Redesigning a minibinder against a DjlA domain protein

The target is a co-chaperone DjlA N-terminal domain-containing protein from Flammeovirga, possibly a single domain of it.

Target sequence: MSIWKALENAVLITPSSQKLTVSENTILKESELFLLKENDLAADEYMRNLIHRTSEKLYNTEHYEPYVIGLFAVGMAVARCDGRIVEEEKVEIRQFIDFVTQSELPQRYYDKLDAIKNMVFLNFNTAMSFVGQMHEDTWEVVDHLITLTIKADGKIATQELDFYRKWKAWLASQAYRRAI

The starting design is a helical minibinder of 73 residues.

Starting sequence: NEELEELKAEFLELLERANEERSEMSPDEFEDAASMIWAEMFMKAARKLKNDPDAIDAFLYFQNEEMKEVAAQ

Computed backbone of the complex, before any changes:
Amino acid sequence: MSIWKALENAVLITPSSQKLTVSENTILKESELFLLKENDLAADEYMRNLIHRTSEKLYNTEHYEPYVIGLFAVGMAVARCDGRIVEEEKVEIRQFIDFVTQSELPQRYYDKLDAIKNMVFLNFNTAMSFVGQMHEDTWEVVDHLITLTIKADGKIATQELDFYRKWKAWLASQAYRRAI
Amino acid sequence: NEELEELKAEFLELLERANEERSEMSPDEFEDAASMIWAEMFMKAARKLKNDPDAIDAFLYFQNEEMKEVAAQ
Repeated sequence: MSIWKALENAVLITPSSQKLTVSENTILKESELFLLKENDLAADEYMRNLIHRTSEKLYNTEHYEPYVIGLFAVGMAVARCDGRIVEEEKVEIRQFIDFVTQSELPQRYYDKLDAIKNMVFLNFNTAMSFVGQMHEDTWEVVDHLITLTIKADGKIATQELDFYRKWKAWLASQAYRRAI
Repeated sequence: NEELEELKAEFLELLERANEERSEMSPDEFEDAASMIWAEMFMKAARKLKNDPDAIDAFLYFQNEEMKEVAAQ
């Protein structure tokens, strides 16, 4: 199949990740509606099972630390993208990491998480530098974390939607590179 | 620890090269470049110093202090 078909499918991940001036307001509304509809019971169970399978698969491998560290970095970057972090978002990120690690996070990870919390320029590109070092099988878990963090305080900021759109574009760019 | 000092020197070299190009960047572009250097060196140090938690902690502290200096400019 042509590389252009793979790219089109990846880039046109709901609702179009391209920034077109004519459809910008429509895209934002559809994105908000799509994000709100992701919280059904079956999807939650699927994601819990995926996370546990992924964590078990990577445990005792060189991919485990990048997975845990990367998820935390992504969560914090999303939470801080408007210049502030809400307590609900911090709680959600902490709970997510506890879920991923089954509450068995070794002490030496705490200092690494603290370093990420204290980084002055923790933004989208920082997060993607960590994600690029994660095993690609984890990227569906990253997608879930971003969505969860955006919804944590009950409303979705413009900067969080921009983060989400950049994330989808990043995913599409990785699919294009692999198809070549 | 020689490996720790080599990592510090590598981070400073990369950060200085970005800082030399700072006038040709928007503030956001510089922040992006600096933060990417930070993240790459973070994970490199975690790999290289994996058997020395005190050295990892020292590197991460050093790294964040340098980023504070850059942010203050």

All structures and binding outcomes here come from computation, and none has been measured.

The site spans neighbouring target helices and the loop that carries M119 and F121. At the start, the binder's second helix lies across target F121, N125, T126 and F130, while its third runs past target K112 and A115. Each round makes one or more swaps in the running best and compares the variant with it.

Round 1. The swaps are L12A + D32E. Binder L12, in the first helix, has no lasting contact with the target, while D32, in the second, hydrogen-bonds to target N125. Between the starting design and this variant, the better predicted binder is the variant. A12 stays clear of the target, and E32 touches N125 without the hydrogen bond. Binder W38 gains contact with target A115, and A39 forms a backbone hydrogen bond with target Q133. The helix may sit more snugly, but neither swap can be credited alone. Both are carried forward.

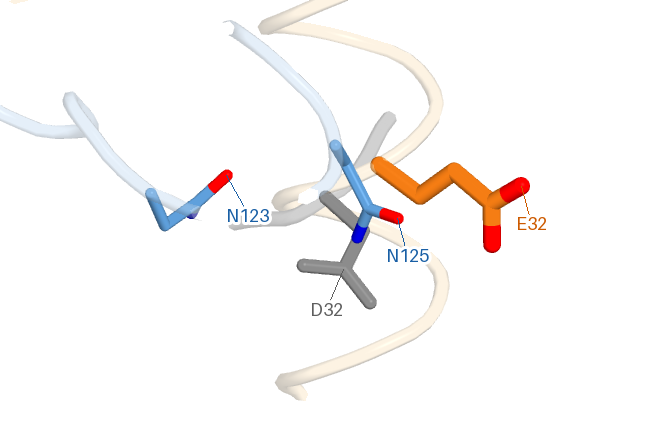
D32E beside target N123 and N125, with the old side chain in gray, the new one in orange and target residues in blue. In every panel, a dashed line is a polar contact in that particular model; a bond that most other predictions lack is treated as absent in the text.

Round 2. I56Y changes a third-helix residue that rests against target K112. Computed for I56Y: much weaker binding. The tyrosine still meets K112, and binder E32 and S35 gain hydrogen bonds. However, binder A39 loses target S129 and Q133, and M43 loses target P66. The larger ring probably disturbs the fit of the neighbouring helix.

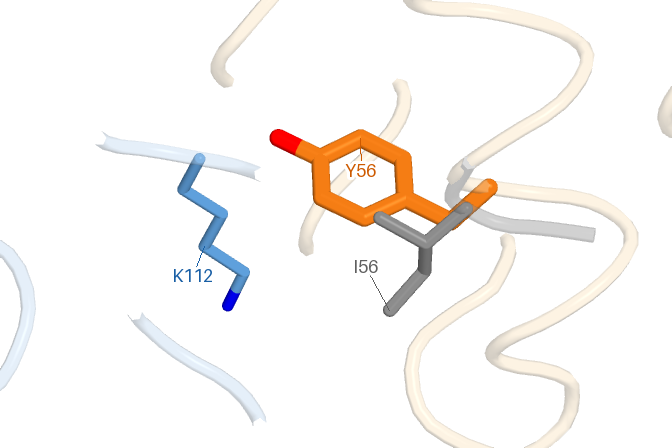
I56Y with target K112.

Round 3. E32V replaces the glutamate lying against target N125. The prediction is a far worse binder. Valine keeps that contact, while binder M67 parts from target M119. A polar side chain probably suits the asparagine better, and valine's branched shape is also less favorable in a helix.

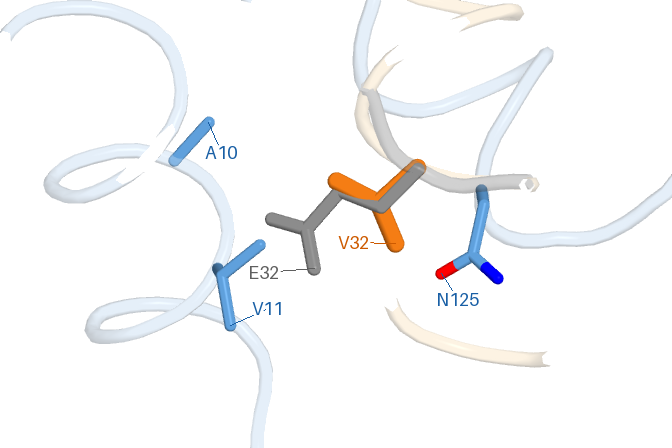
E32V near target A10, V11 and N125, with the two designs superimposed.

Round 4. W38K + A39L alters the middle of the second helix. Binder W38 nestles among target A115, I116, M119, T126 and F130, while A39 touches S129 and F130 and makes the backbone hydrogen bond with Q133. Binding-wise, the variant is predicted to be severely impaired. No reliable bound arrangement emerges, so its contacts cannot be read. A charge in a largely nonpolar patch and extra bulk next door are both plausible causes.

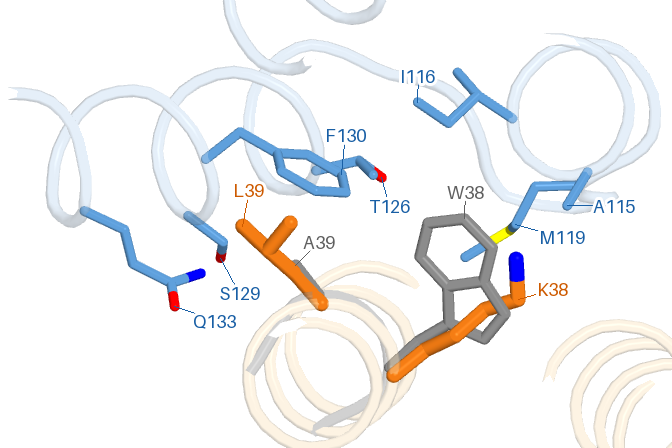
W38K + A39L overlaid at target A115, I116, M119, T126, S129, F130 and Q133.

Round 5. M67F changes the third-helix methionine that touches target M119 and F121. Its predicted binding outlook is strongly negative. Phenylalanine reaches the same residues, but binder W38 loses target T126. A rigid ring may be unable to adapt to this loop as flexible methionine does.

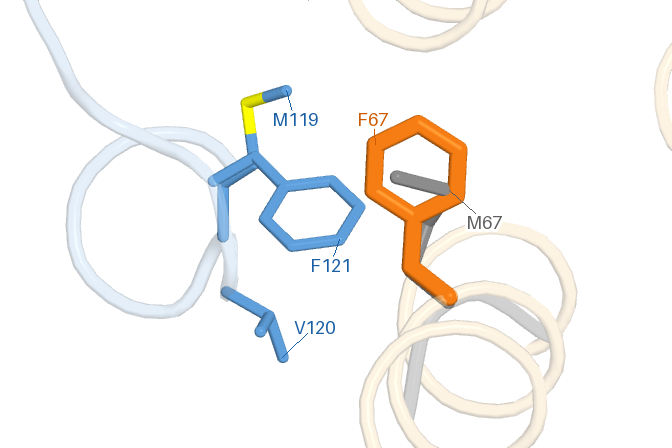
M67F with target M119, V120 and F121.

Round 6. A39R + E40Y replaces the alanine facing target S129, F130 and Q133, along with a glutamate that only grazes Q133. Of the two designs, the running best is predicted to bind far better. The variant shifts on the target: R39 hydrogen-bonds to target N125, Y40 meets target A10, and binder M36 reaches target L7. Binder S35 loses target T126, and W38 loses target A115. The larger side chains seem to force a poorer placement, though their separate roles are unclear.

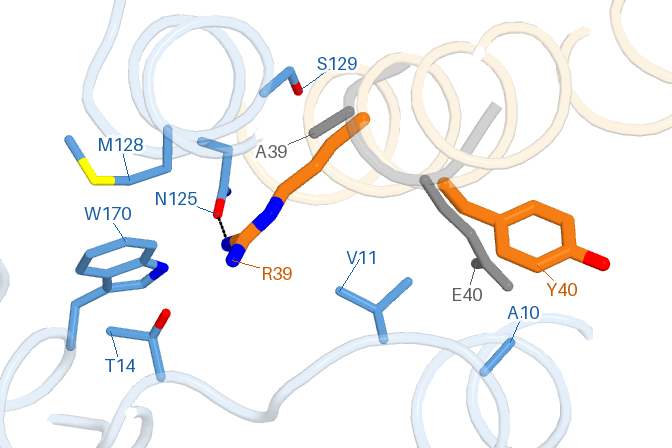
A39R + E40Y near target A10, V11, N125 and S129, with the two designs superimposed.

Round 7. A39L now appears alone, at the alanine close to target S129, F130 and Q133. The computed result is much weaker binding. The binder has no dependable placement on the target. Leucine and arginine both feature in poor variants, suggesting that the helix approaches too closely here for a large side chain. This swap could account for round 4 by itself, leaving the effect of W38K unknown.

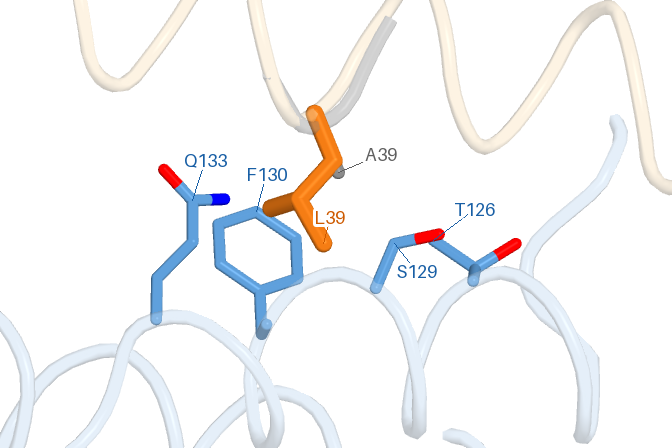
A39L overlaid at target T126, S129, F130 and Q133.

Round 8. L60N changes a third-helix leucine set against target K112 and A115. The model gives a far worse binder. Asparagine keeps only A115, and binder A39 loses its backbone hydrogen bond with target Q133. Lysine has a long hydrocarbon stem beneath its charge, which leucine probably covers better than a small polar amide can.

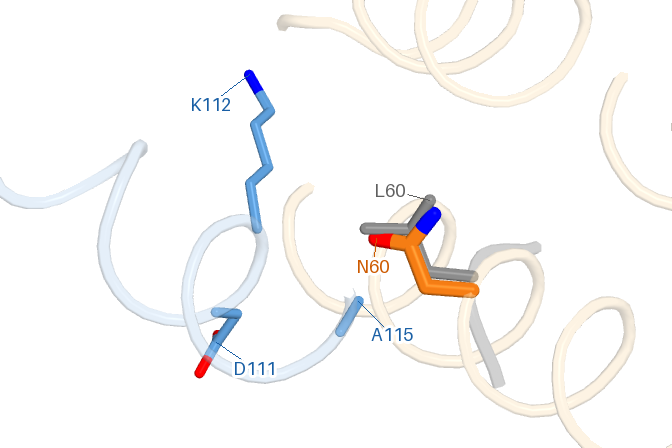
L60N with target D111, K112 and A115.

Round 9. F30Y adds a hydroxyl to a second-helix ring that contacts target F121. In predicted binding, the variant is impaired. Tyrosine only brushes F121. Binder I37 and E40 pick up target L7 and V11, respectively, while A39 loses target S129 and Q133. The hydroxyl may be awkward to accommodate in this nonpolar contact.

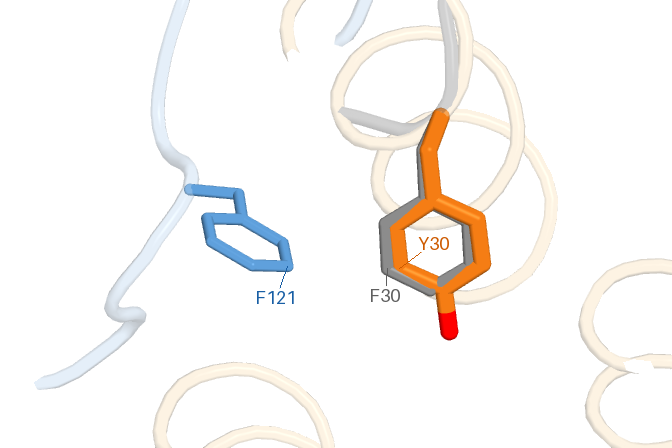
F30Y with target F121, with the two designs superimposed.

Round 10. E3L changes a first-helix glutamate that makes no persistent target contact. The modelled binding outlook is roughly neutral. Leucine also stays away from the target, which probably explains the indifference. The running best keeps E3.

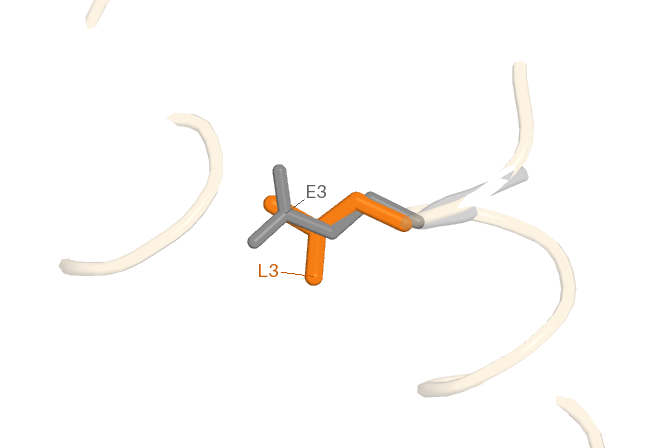
E3L, with no target residue near enough to draw.

Round 11. F30L + A39L replaces the ring touching target F121 and the alanine beside target S129, F130 and Q133. Between this variant and the running best, the prediction heavily favors the running best. The variant yields no trustworthy complex. A39L does the same alone, so the round shows only that F30L does not rescue it.

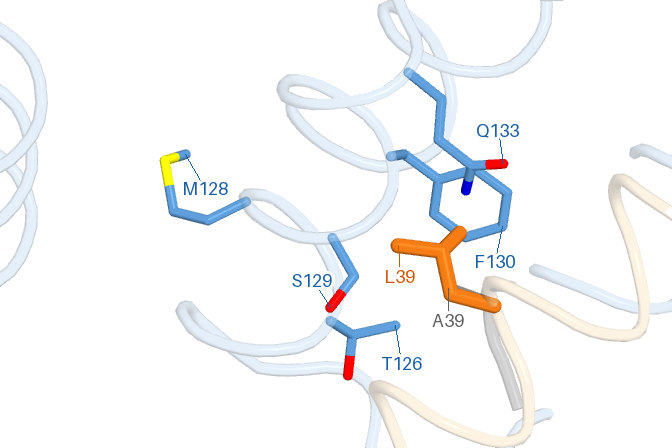
A39L overlaid at target T126, M128, S129, F130 and Q133.

Round 12. I56Y + L60E changes two third-helix residues that touch target K112, with L60 also meeting target A115. Computed for this pair: much weaker binding. The model cannot place the binder with confidence. Glutamate could in principle pair with the lysine, but it also removes nonpolar surface and brings a like charge near target D111. Since I56Y is already costly alone, the share due to L60E is uncertain.

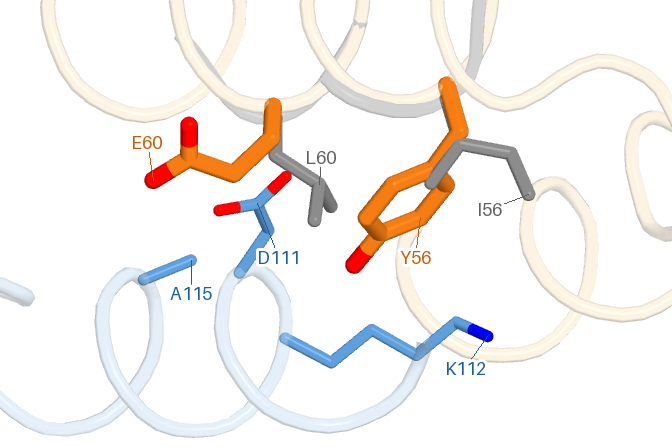
I56Y + L60E overlaid at target D111, K112 and A115.

Round 13. A71M lengthens an alanine near the end of the third helix, next to target F121. The variant is predicted to be a far worse binder. Methionine still touches F121, but the backbone hydrogen bond between binder A39 and target Q133 disappears. A long side chain may nudge the binder out of place, although the contacts hardly explain so large a drop.

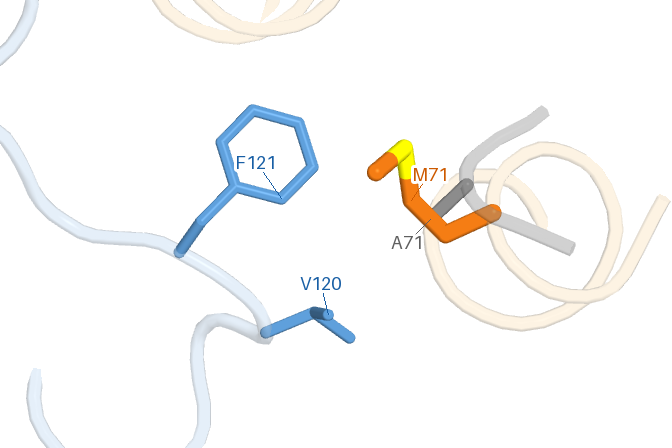
A71M with target V120 and F121.

Round 14. F42Y adds a hydroxyl to the second-helix ring lying among target I69, K112, I116 and F130. Binding-wise, the variant is predicted to be improved. The binder shifts, and Y42 now lies against target S129 and F130. Binder E32 hydrogen-bonds to target N125, and S35 to both N123 and N125. In exchange, S35 loses target T126 and W38 loses target A115. The hydroxyl may favor a more polar setting, steering the helix into a better overall fit. New hydrogen bonds cannot be the whole reason, since some of these also appear in rounds 2 and 6. F42Y joins the running best.

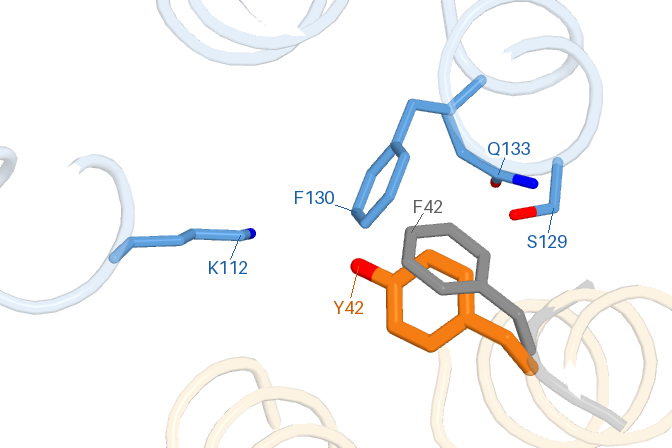
F42Y near target K112, S129, F130 and Q133, with the two designs superimposed.

Round 15. E32A + A71P acts on the shifted interface, where binder E32 hydrogen-bonds to target N125 and A71 touches target V120. The computed binding outlook is strongly negative. No convincing bound structure is found. Alanine cannot make the side-chain hydrogen bond, and proline can disrupt a helix, so either swap might be responsible.

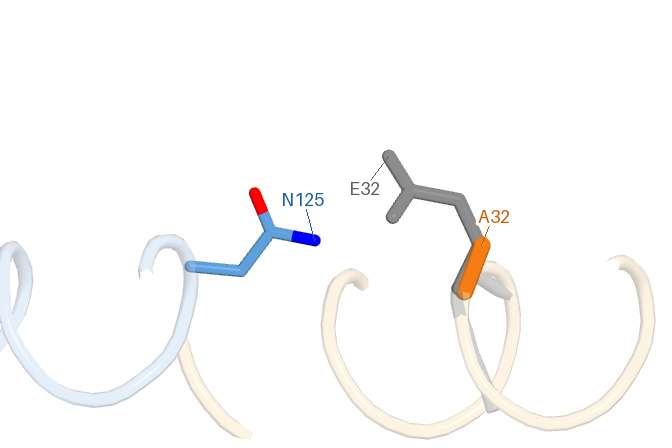
E32A overlaid at target N125.

Round 16. A71P alone replaces the alanine touching target V120. Of the variant and the running best, neither is predicted to bind appreciably better. P71 makes no lasting target contact, and binder K68 also lets go of V120, so these contacts seem dispensable. Proline is probably tolerated because the helix is about to end. This points to E32A as the main cause of the drop in round 15. The running best keeps A71.

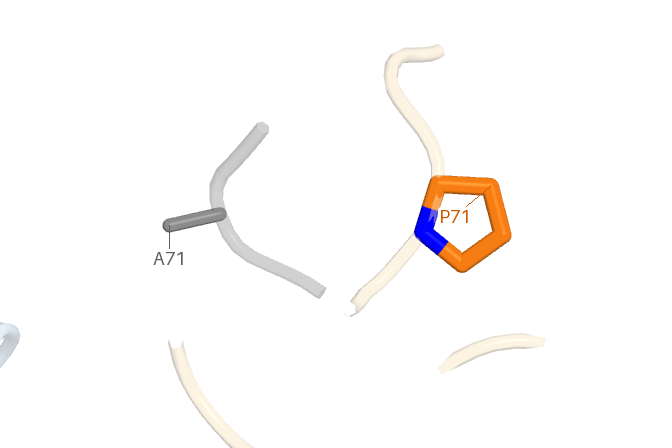
A71P with the two designs superimposed and no target residue near enough to draw.

The overall best is the round 14 design, L12A + D32E + F42Y. It is predicted to bind far better than the start, and its interface is modelled with confidence.

Final sequence: NEELEELKAEFAELLERANEERSEMSPDEFEEAASMIWAEMYMKAARKLKNDPDAIDAFLYFQNEEMKEVAAQ

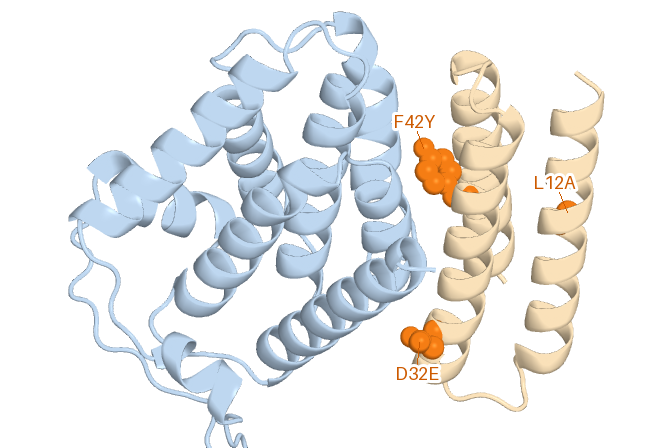
The final complex, with the target in pale blue, the binder in pale orange and the changed side chains as orange spheres.

The predictions favor a nonpolar centre with polar contacts alongside. On the binder's second helix, that means phenylalanine at 30 against target F121 and tyrosine at 42 against target S129 and F130. Binder W38 covers target M119, T126 and F130, although it is never changed alone. Binder E31, E32 and S35 supply hydrogen bonds to the target's N123 and N125, and position 32 appears to need a polar side chain such as glutamate.

On the third helix, the predictions favor leucine at 60 against target K112 and F130, and flexible methionine at 67 against target V120 and F121. Binder D57 forms a salt bridge with target K112, and N64 hydrogen-bonds to the backbone of target A115, though neither position is varied.

The predictions argue against nonpolar residues at binder position 32, a hydroxyl at 30, a small polar residue at 60, rings at 56 or 67, and long side chains at 39 or 71. Most of these lessons come from before the F42Y shift, so they may not all hold in the final arrangement.